User: The target is the molybdopterin synthase sulfur carrier subunit from Cyanobacteriota.

Target sequence: MPQDRITVTIALFAIYRDAFGVERLEREFPPQTPVKAVLEQLIAERPELAPWRELTDLGIGDGFVPPDTHLRDGDEVVLIPPVSGGSPQPQ

Starting minibinder: ISREEAERLTPKERRLLLRAIKRDIKMYAKILRMYIKKIREGENVEKYIQRARNVILNIIYFIRQAIVLTPDNPEELVRLIREAFA

The predicted pose of the binder on its target:
């Protein structure tokens, strides 16, 4: 049977790390899920993150990718919000 | 963290903070490399320069915290920096 779900690691940083309280999450998605769906799932879990949706750059591994890029099993997704130039004091 | 607050930390607390700082610098360094790649590609350069600038300021902030936490141990500081940017 082909795999029905893929597992990705989500690297959390700045406002995302603060919101979830951890630096990494694992999540499962159907095959062919676009990377933007990762951000949408996290916003659905924490709606206060919605203002950052359009400002967040999406990466897989060491590169930024278009939002419609399909996830693969084992991918590391990086959600990169704009960061303040001031004191970065995560809560 | 102030120098006075740093002086009140237990060795375990200090070690945990330094580990967290190293992880933060490591992530910021990775992100900086990603923005530099976008800048070199030439699209939307003004946005990515501003993003990179803010990432650099965060790296500087965390290095300053590491300096405060290693007042008599320059070898530990150098090792932290080398590992964070590795």

All structures and binding effects here are predictions, not experimental findings.

How would mutating the binder from K to R at position 30 and Y to W at position 61 change the interaction?

Model: It is predicted to strengthen, making this variant the current lead. Like the lysine, R30 hydrogen-bonds to the target's G61 backbone and forms salt bridges with its D62 and E76. W61 replaces tyrosine against target P88. Arginine's spread-out charge or tryptophan's broader ring may fit better, but this trial cannot separate them.

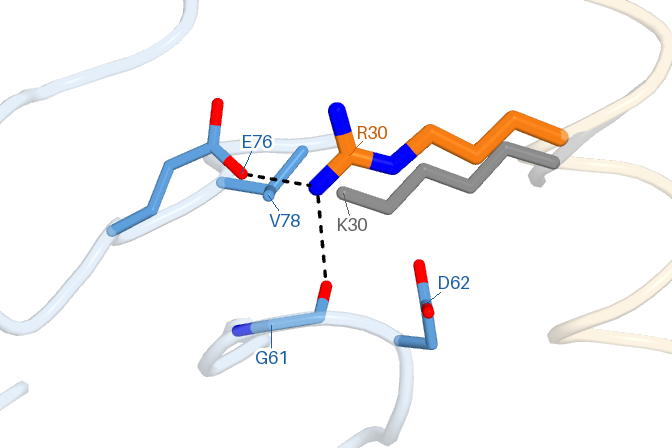
K to R at position 30, with the old side chain gray, the new orange, and target G61, D62, E76 and V78 blue. Here and below, any dashes link polar atoms that lie close in one sampled model; some don't hold up in repeat predictions, and the text doesn't count them.

User: Is the variant with Y to M at position 35 and R to I at position 64 worse at binding than the current lead?

Model: Yes, it is predicted to be far worse, with no reliable bound arrangement. Binder Y35 hydrogen-bonds to target D57 and rests against target F64 and I80, whereas binder R64 has no steady partner. Losing tyrosine's ring and hydroxyl is the likelier cause.

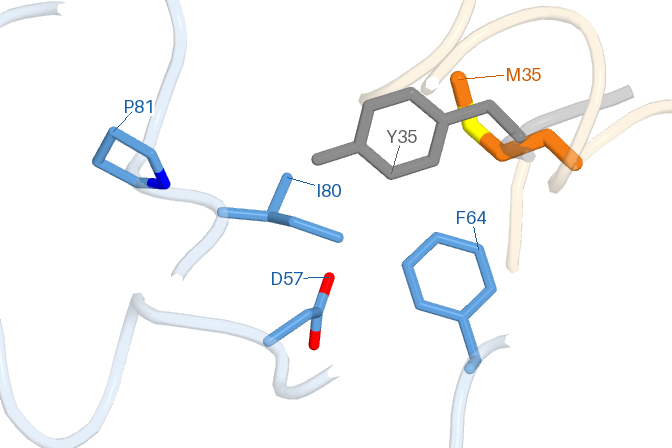
Y to M at position 35, near target D57, F64 and I80.

User: If D to L at position 24 and R to P at position 51 were the only differences from the current lead, would binding remain the same?

Model: No, predicted binding drops sharply, and the binder cannot be placed reliably. The mutations remove salt bridges from binder D24 to target R17 and from binder R51 to target D57. Proline may also distort the binder's third helix.

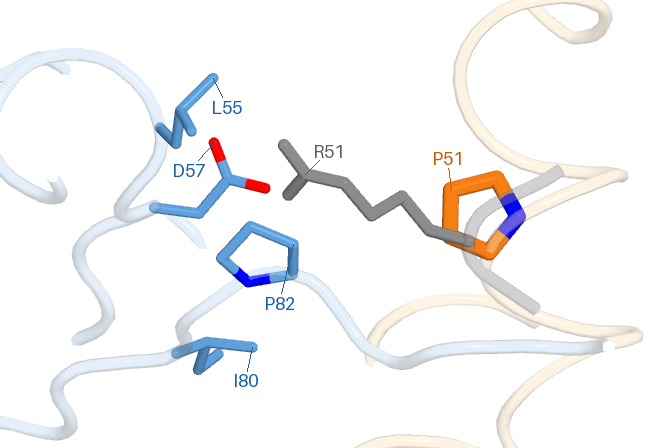
R to P at position 51, near target L55, D57 and P82.

User: How would R to K at position 23 and Y to E at position 48 change the interaction?

Model: They are expected to strengthen it, and both enter the current lead. Binder R23 pairs with target E23 but lies near the positive target R17, while K23 only grazes E23. Binder position 48 loses a faint contact with target D57. Reduced repulsion might explain the gain.

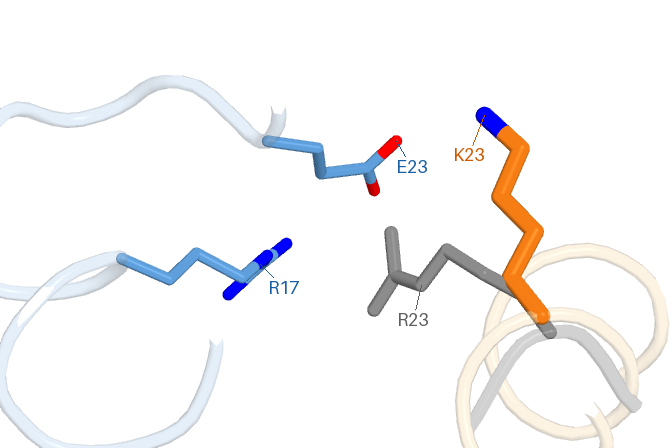
R to K at position 23, beside target R17 and E23.

User: Is binding worse with E to S at position 4, M to K at position 27 and Y to L at position 28?

Model: Yes, much worse in the prediction, which finds no convincing complex. Binder M27 and Y28 both cover target F13, while binder E4 has no stable contact. A charged lysine probably suits that hydrophobic ring poorly.

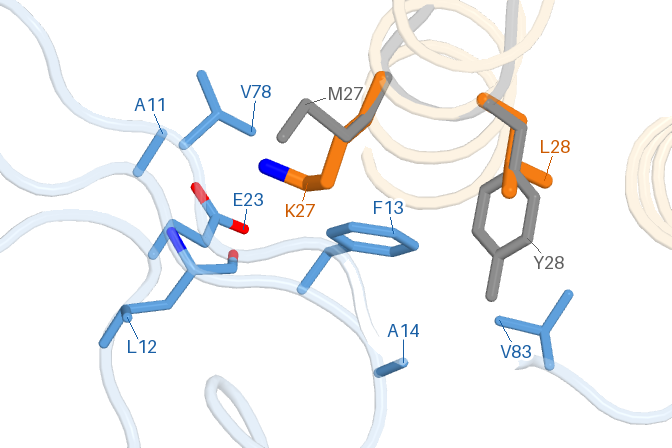
M to K at position 27 and Y to L at position 28, overlaid on the earlier pose near target F13 and V83.

User: With only Y to L at position 28 and N to H at position 58, would binding stay the same?

Model: No, modelled binding falls steeply. L28 keeps target F13 but loses V83, and H58 hydrogen-bonds to the target backbone at P81 instead of S84. The binder shifts, and its R30 loses target G61 and E76, suggesting that these local changes disturb the wider fit.

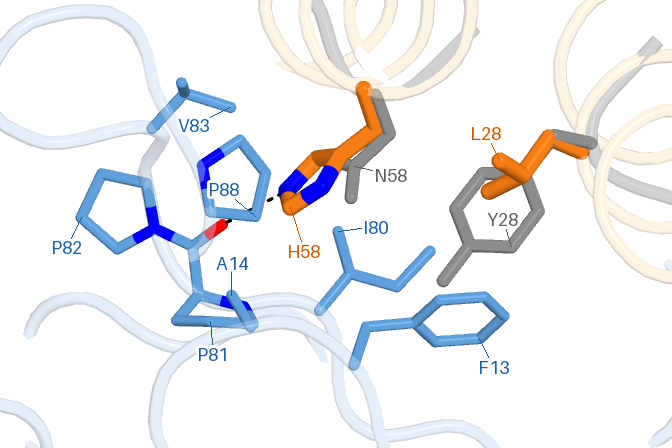
N to H at position 58 and Y to L at position 28, near target F13, P81 and V83, with the old binder overlaid on the new pose.

User: How would M to Y at position 34 and Y to H at position 35 affect binding?

Model: They are predicted to weaken it greatly, leaving the binder's placement uncertain. Its flexible M34 nestles against target D62, G63, F64 and I80, where a rigid ring may not fit. Histidine may also be too short to reach target D57.

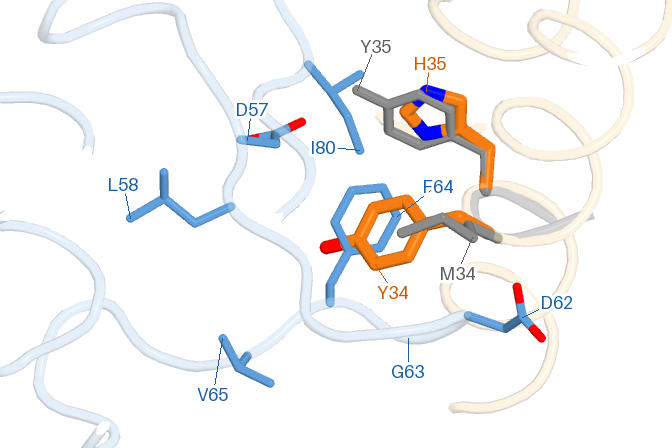
M to Y at position 34 and Y to H at position 35, overlaid on the earlier pose near target D57, F64 and I80.

User: Is the variant with Y to P at position 28 and N to Y at position 58 worse than the current lead?

Model: Yes, its computed binding is worse. P28 loses target V83 and may strain the binder's second helix. Y58 touches target F13, V83, S87 and P88 but gives up the hydrogen bond to the S84 backbone. The added packing apparently does not compensate.

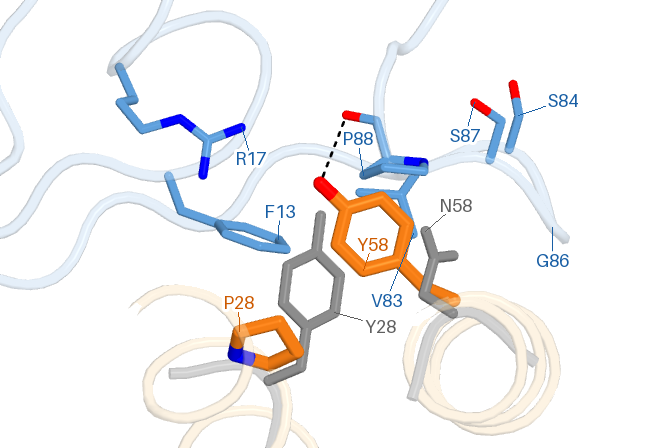
N to Y at position 58 and Y to P at position 28, near target F13, V83 and P88.

User: Would binding be unchanged with R to Q at position 30, Y to F at position 35 and R to F at position 51?

Model: No, a large decrease is predicted, without a dependable bound structure. Both arginine charges and the tyrosine hydroxyl disappear, probably depriving the target's acidic D57, D62 and E76 of useful partners.

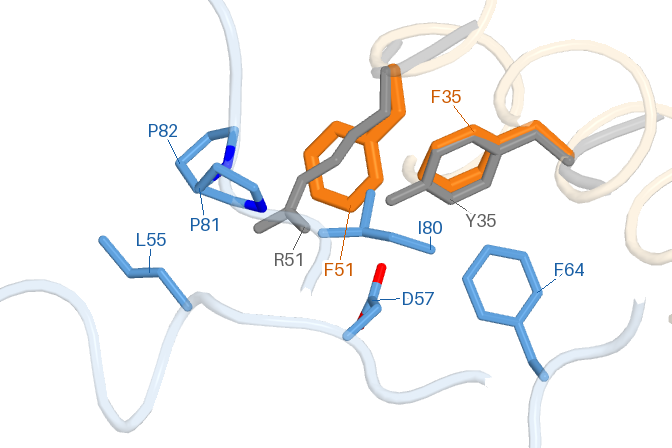
R to F at position 51 and Y to F at position 35, overlaid on the earlier pose near target D57, F64 and P82.

User: How would I to L at position 31 and F to Y at position 62 change the interaction?

Model: It is expected to weaken greatly. L31 still meets target F13 and I80, and binder position 62 has no steady contact either way. Elsewhere, binder R30, K38 and K47 lose target D62, F64 and D57, respectively. The local contacts do not explain these losses.

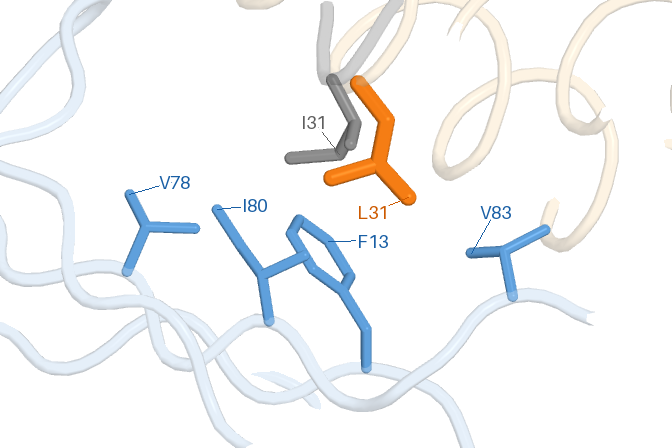
I to L at position 31, near target F13 and I80.

User: Is binding worse with I to L at position 31 and Y to F at position 35?

Model: Yes, far worse by prediction, and no trustworthy pose emerges. Phenylalanine cannot hydrogen-bond to target D57, and leucine branches differently from the isoleucine against target F13 and I80. Both mutations also appear in other losing trials, so either could be responsible.

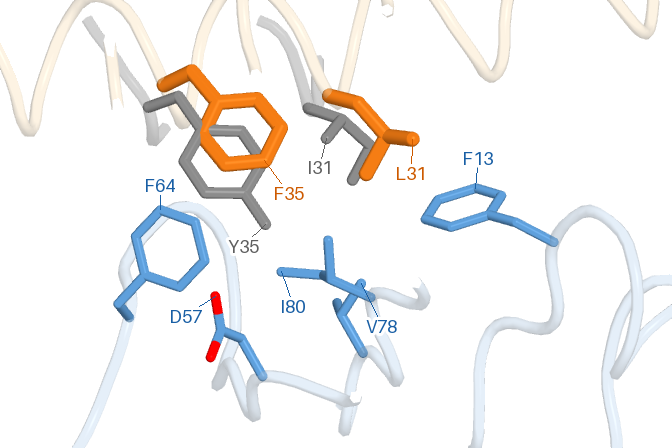
I to L at position 31 and Y to F at position 35, near target F13, D57 and I80.

User: If only Y to F at position 28, K to D at position 47 and L to V at position 57 were introduced, would binding hold steady?

Model: No, computed binding declines sharply. F28 keeps target F13 but loses V83, while binder V57 still touches target G85. D47 removes a salt bridge to target D57, and an acid is plausibly unwelcome there.

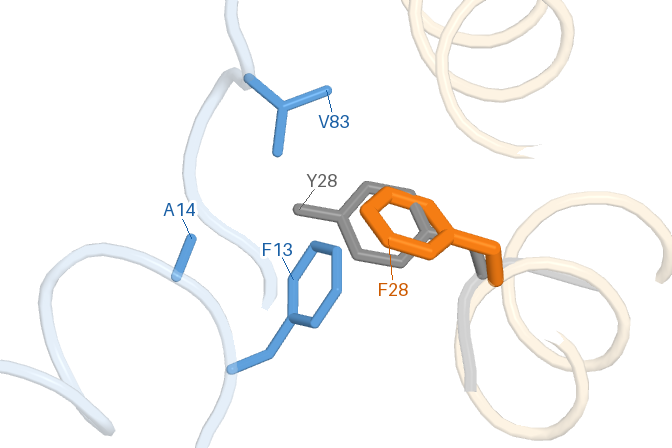
Y to F at position 28, near target F13, A14 and V83.

User: What would R to K at position 51 and L to V at position 57 do to the interaction?

Model: They are predicted to weaken it. K51 retains the salt bridge to target D57 but loses the hydrogen bond to the target's L55 backbone and the contact with its P82. Binder V57 loses target G85, and binder K47 loses target D57. Charge alone may not replace arginine's reach, though valine could share the blame.

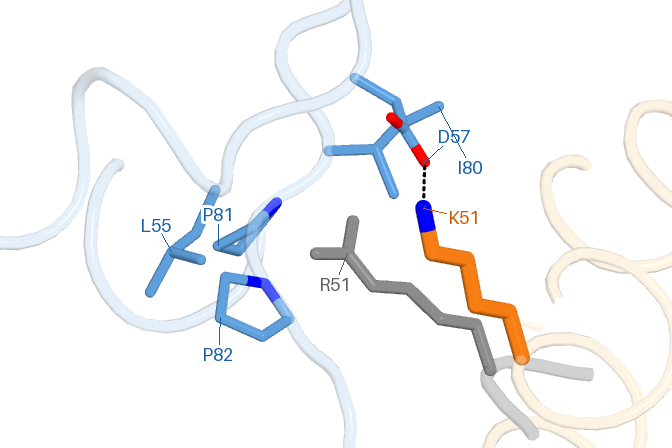
R to K at position 51, near target L55, D57 and P82.

User: Is the variant with M to Y at position 27, M to I at position 34 and L to F at position 57 a worse binder?

Model: Yes, it is modelled as much worse, with no clear docking position. In the current lead, M27 touches target F13, M34 lies along target D62 to F64, and L57 meets target G85. Bulkier or branched replacements may fit those surfaces poorly.

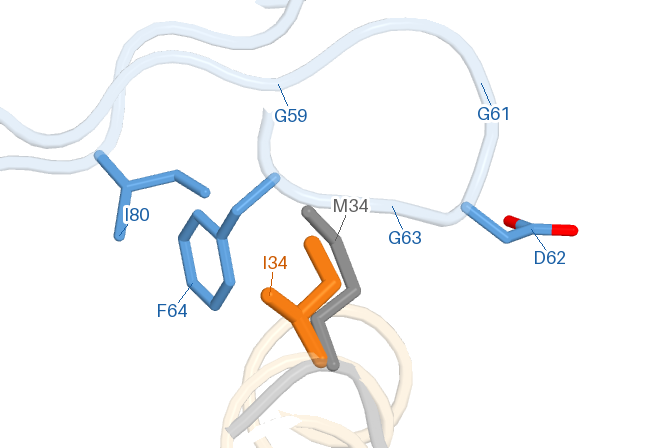
M to I at position 34, overlaid on the earlier pose near target G63, F64 and I80.

User: With just I to P at position 1, S to T at position 2 and Q to D at position 65, would binding remain the same?

Model: No, predicted binding increases, and all three join the current lead. Binder positions 1 and 2 make no steady target contact before or after, and D65 merely brushes target P90. The contacts leave this gain unexplained.

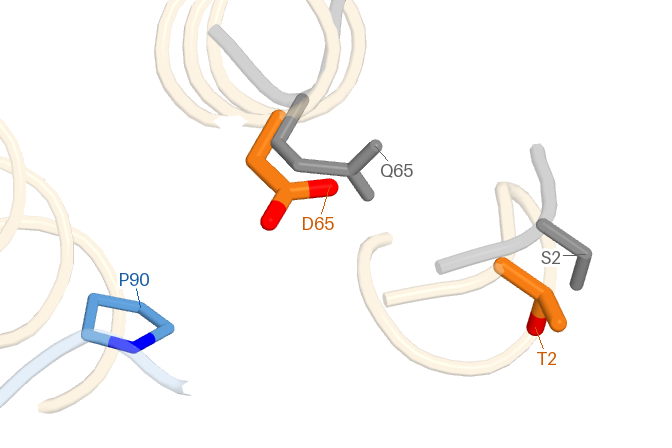
S to T at position 2 and Q to D at position 65, with target P90.

User: How would Y to I at position 28, K to R at position 47 and N to K at position 54 change the interaction?

Model: They are expected to weaken it severely. I28 and R47 keep the same partners, but K54 only skims target V83, S84 and G85, losing asparagine's hydrogen bond to the V83 backbone. Binder N58 also loses its bond to target S84, making position 54 the likeliest cause.

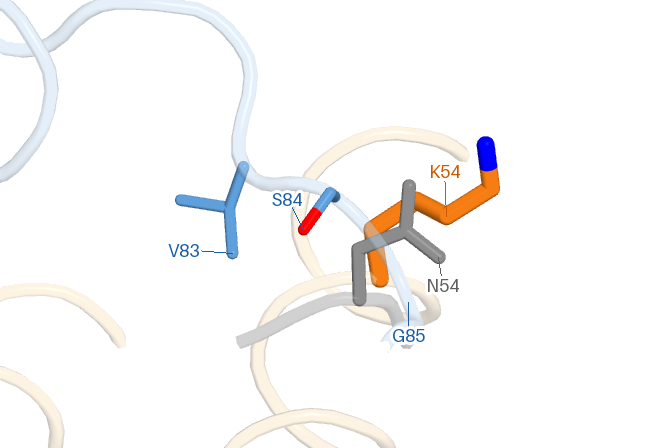
N to K at position 54, near target V83, S84 and G85.

User: Which design is best overall, and what does this target want?

Model: The best carries P1, T2, K23, R30, E48, W61 and D65, and is predicted to bind far better than the start, with a confidently modelled interface.

Final sequence: PTREEAERLTPKERRLLLRAIKKDIKMYARILRMYIKKIREGENVEKEIQRARNVILNIIWFIRDAIVLTPDNPEELVRLIREAFA

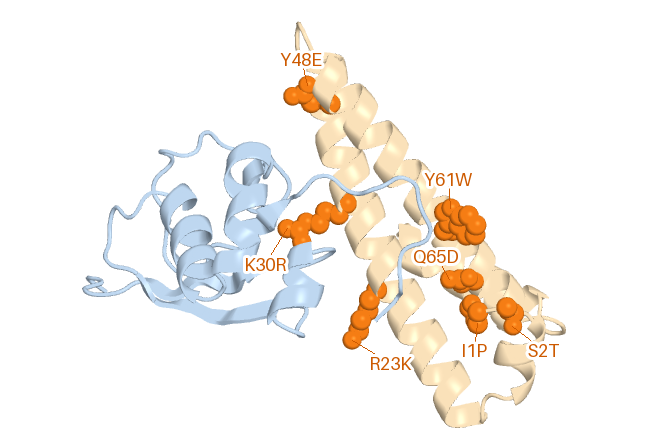
The final complex, with the target pale blue, the binder pale orange and side chains that differ from the start as orange spheres.

Because the mutations come in groups, individual roles are inferred. On the binder's second helix, the predictions favor hydrophobic M27, Y28 and I31 around target F13, with flexible M34 and aromatic Y35 against target F64 and I80.

They also favor complementary charges. Binder R30 meets target D62 and E76, while binder K47, R51 and the Y35 hydroxyl converge on target D57. In the final complex, binder K23 and D24 pair with target E23 and R17, respectively.

Along the target's tail, the predictions favor the binder's compact amides N54 and N58 for backbone hydrogen bonds, its L57 against target G85, and a broad ring such as its W61 against target P88. They argue against prolines within the contacting helices, removing charged partners or the Y35 hydroxyl, enlarging the asparagines, and reshaping the hydrophobic center, even with conservative mutations.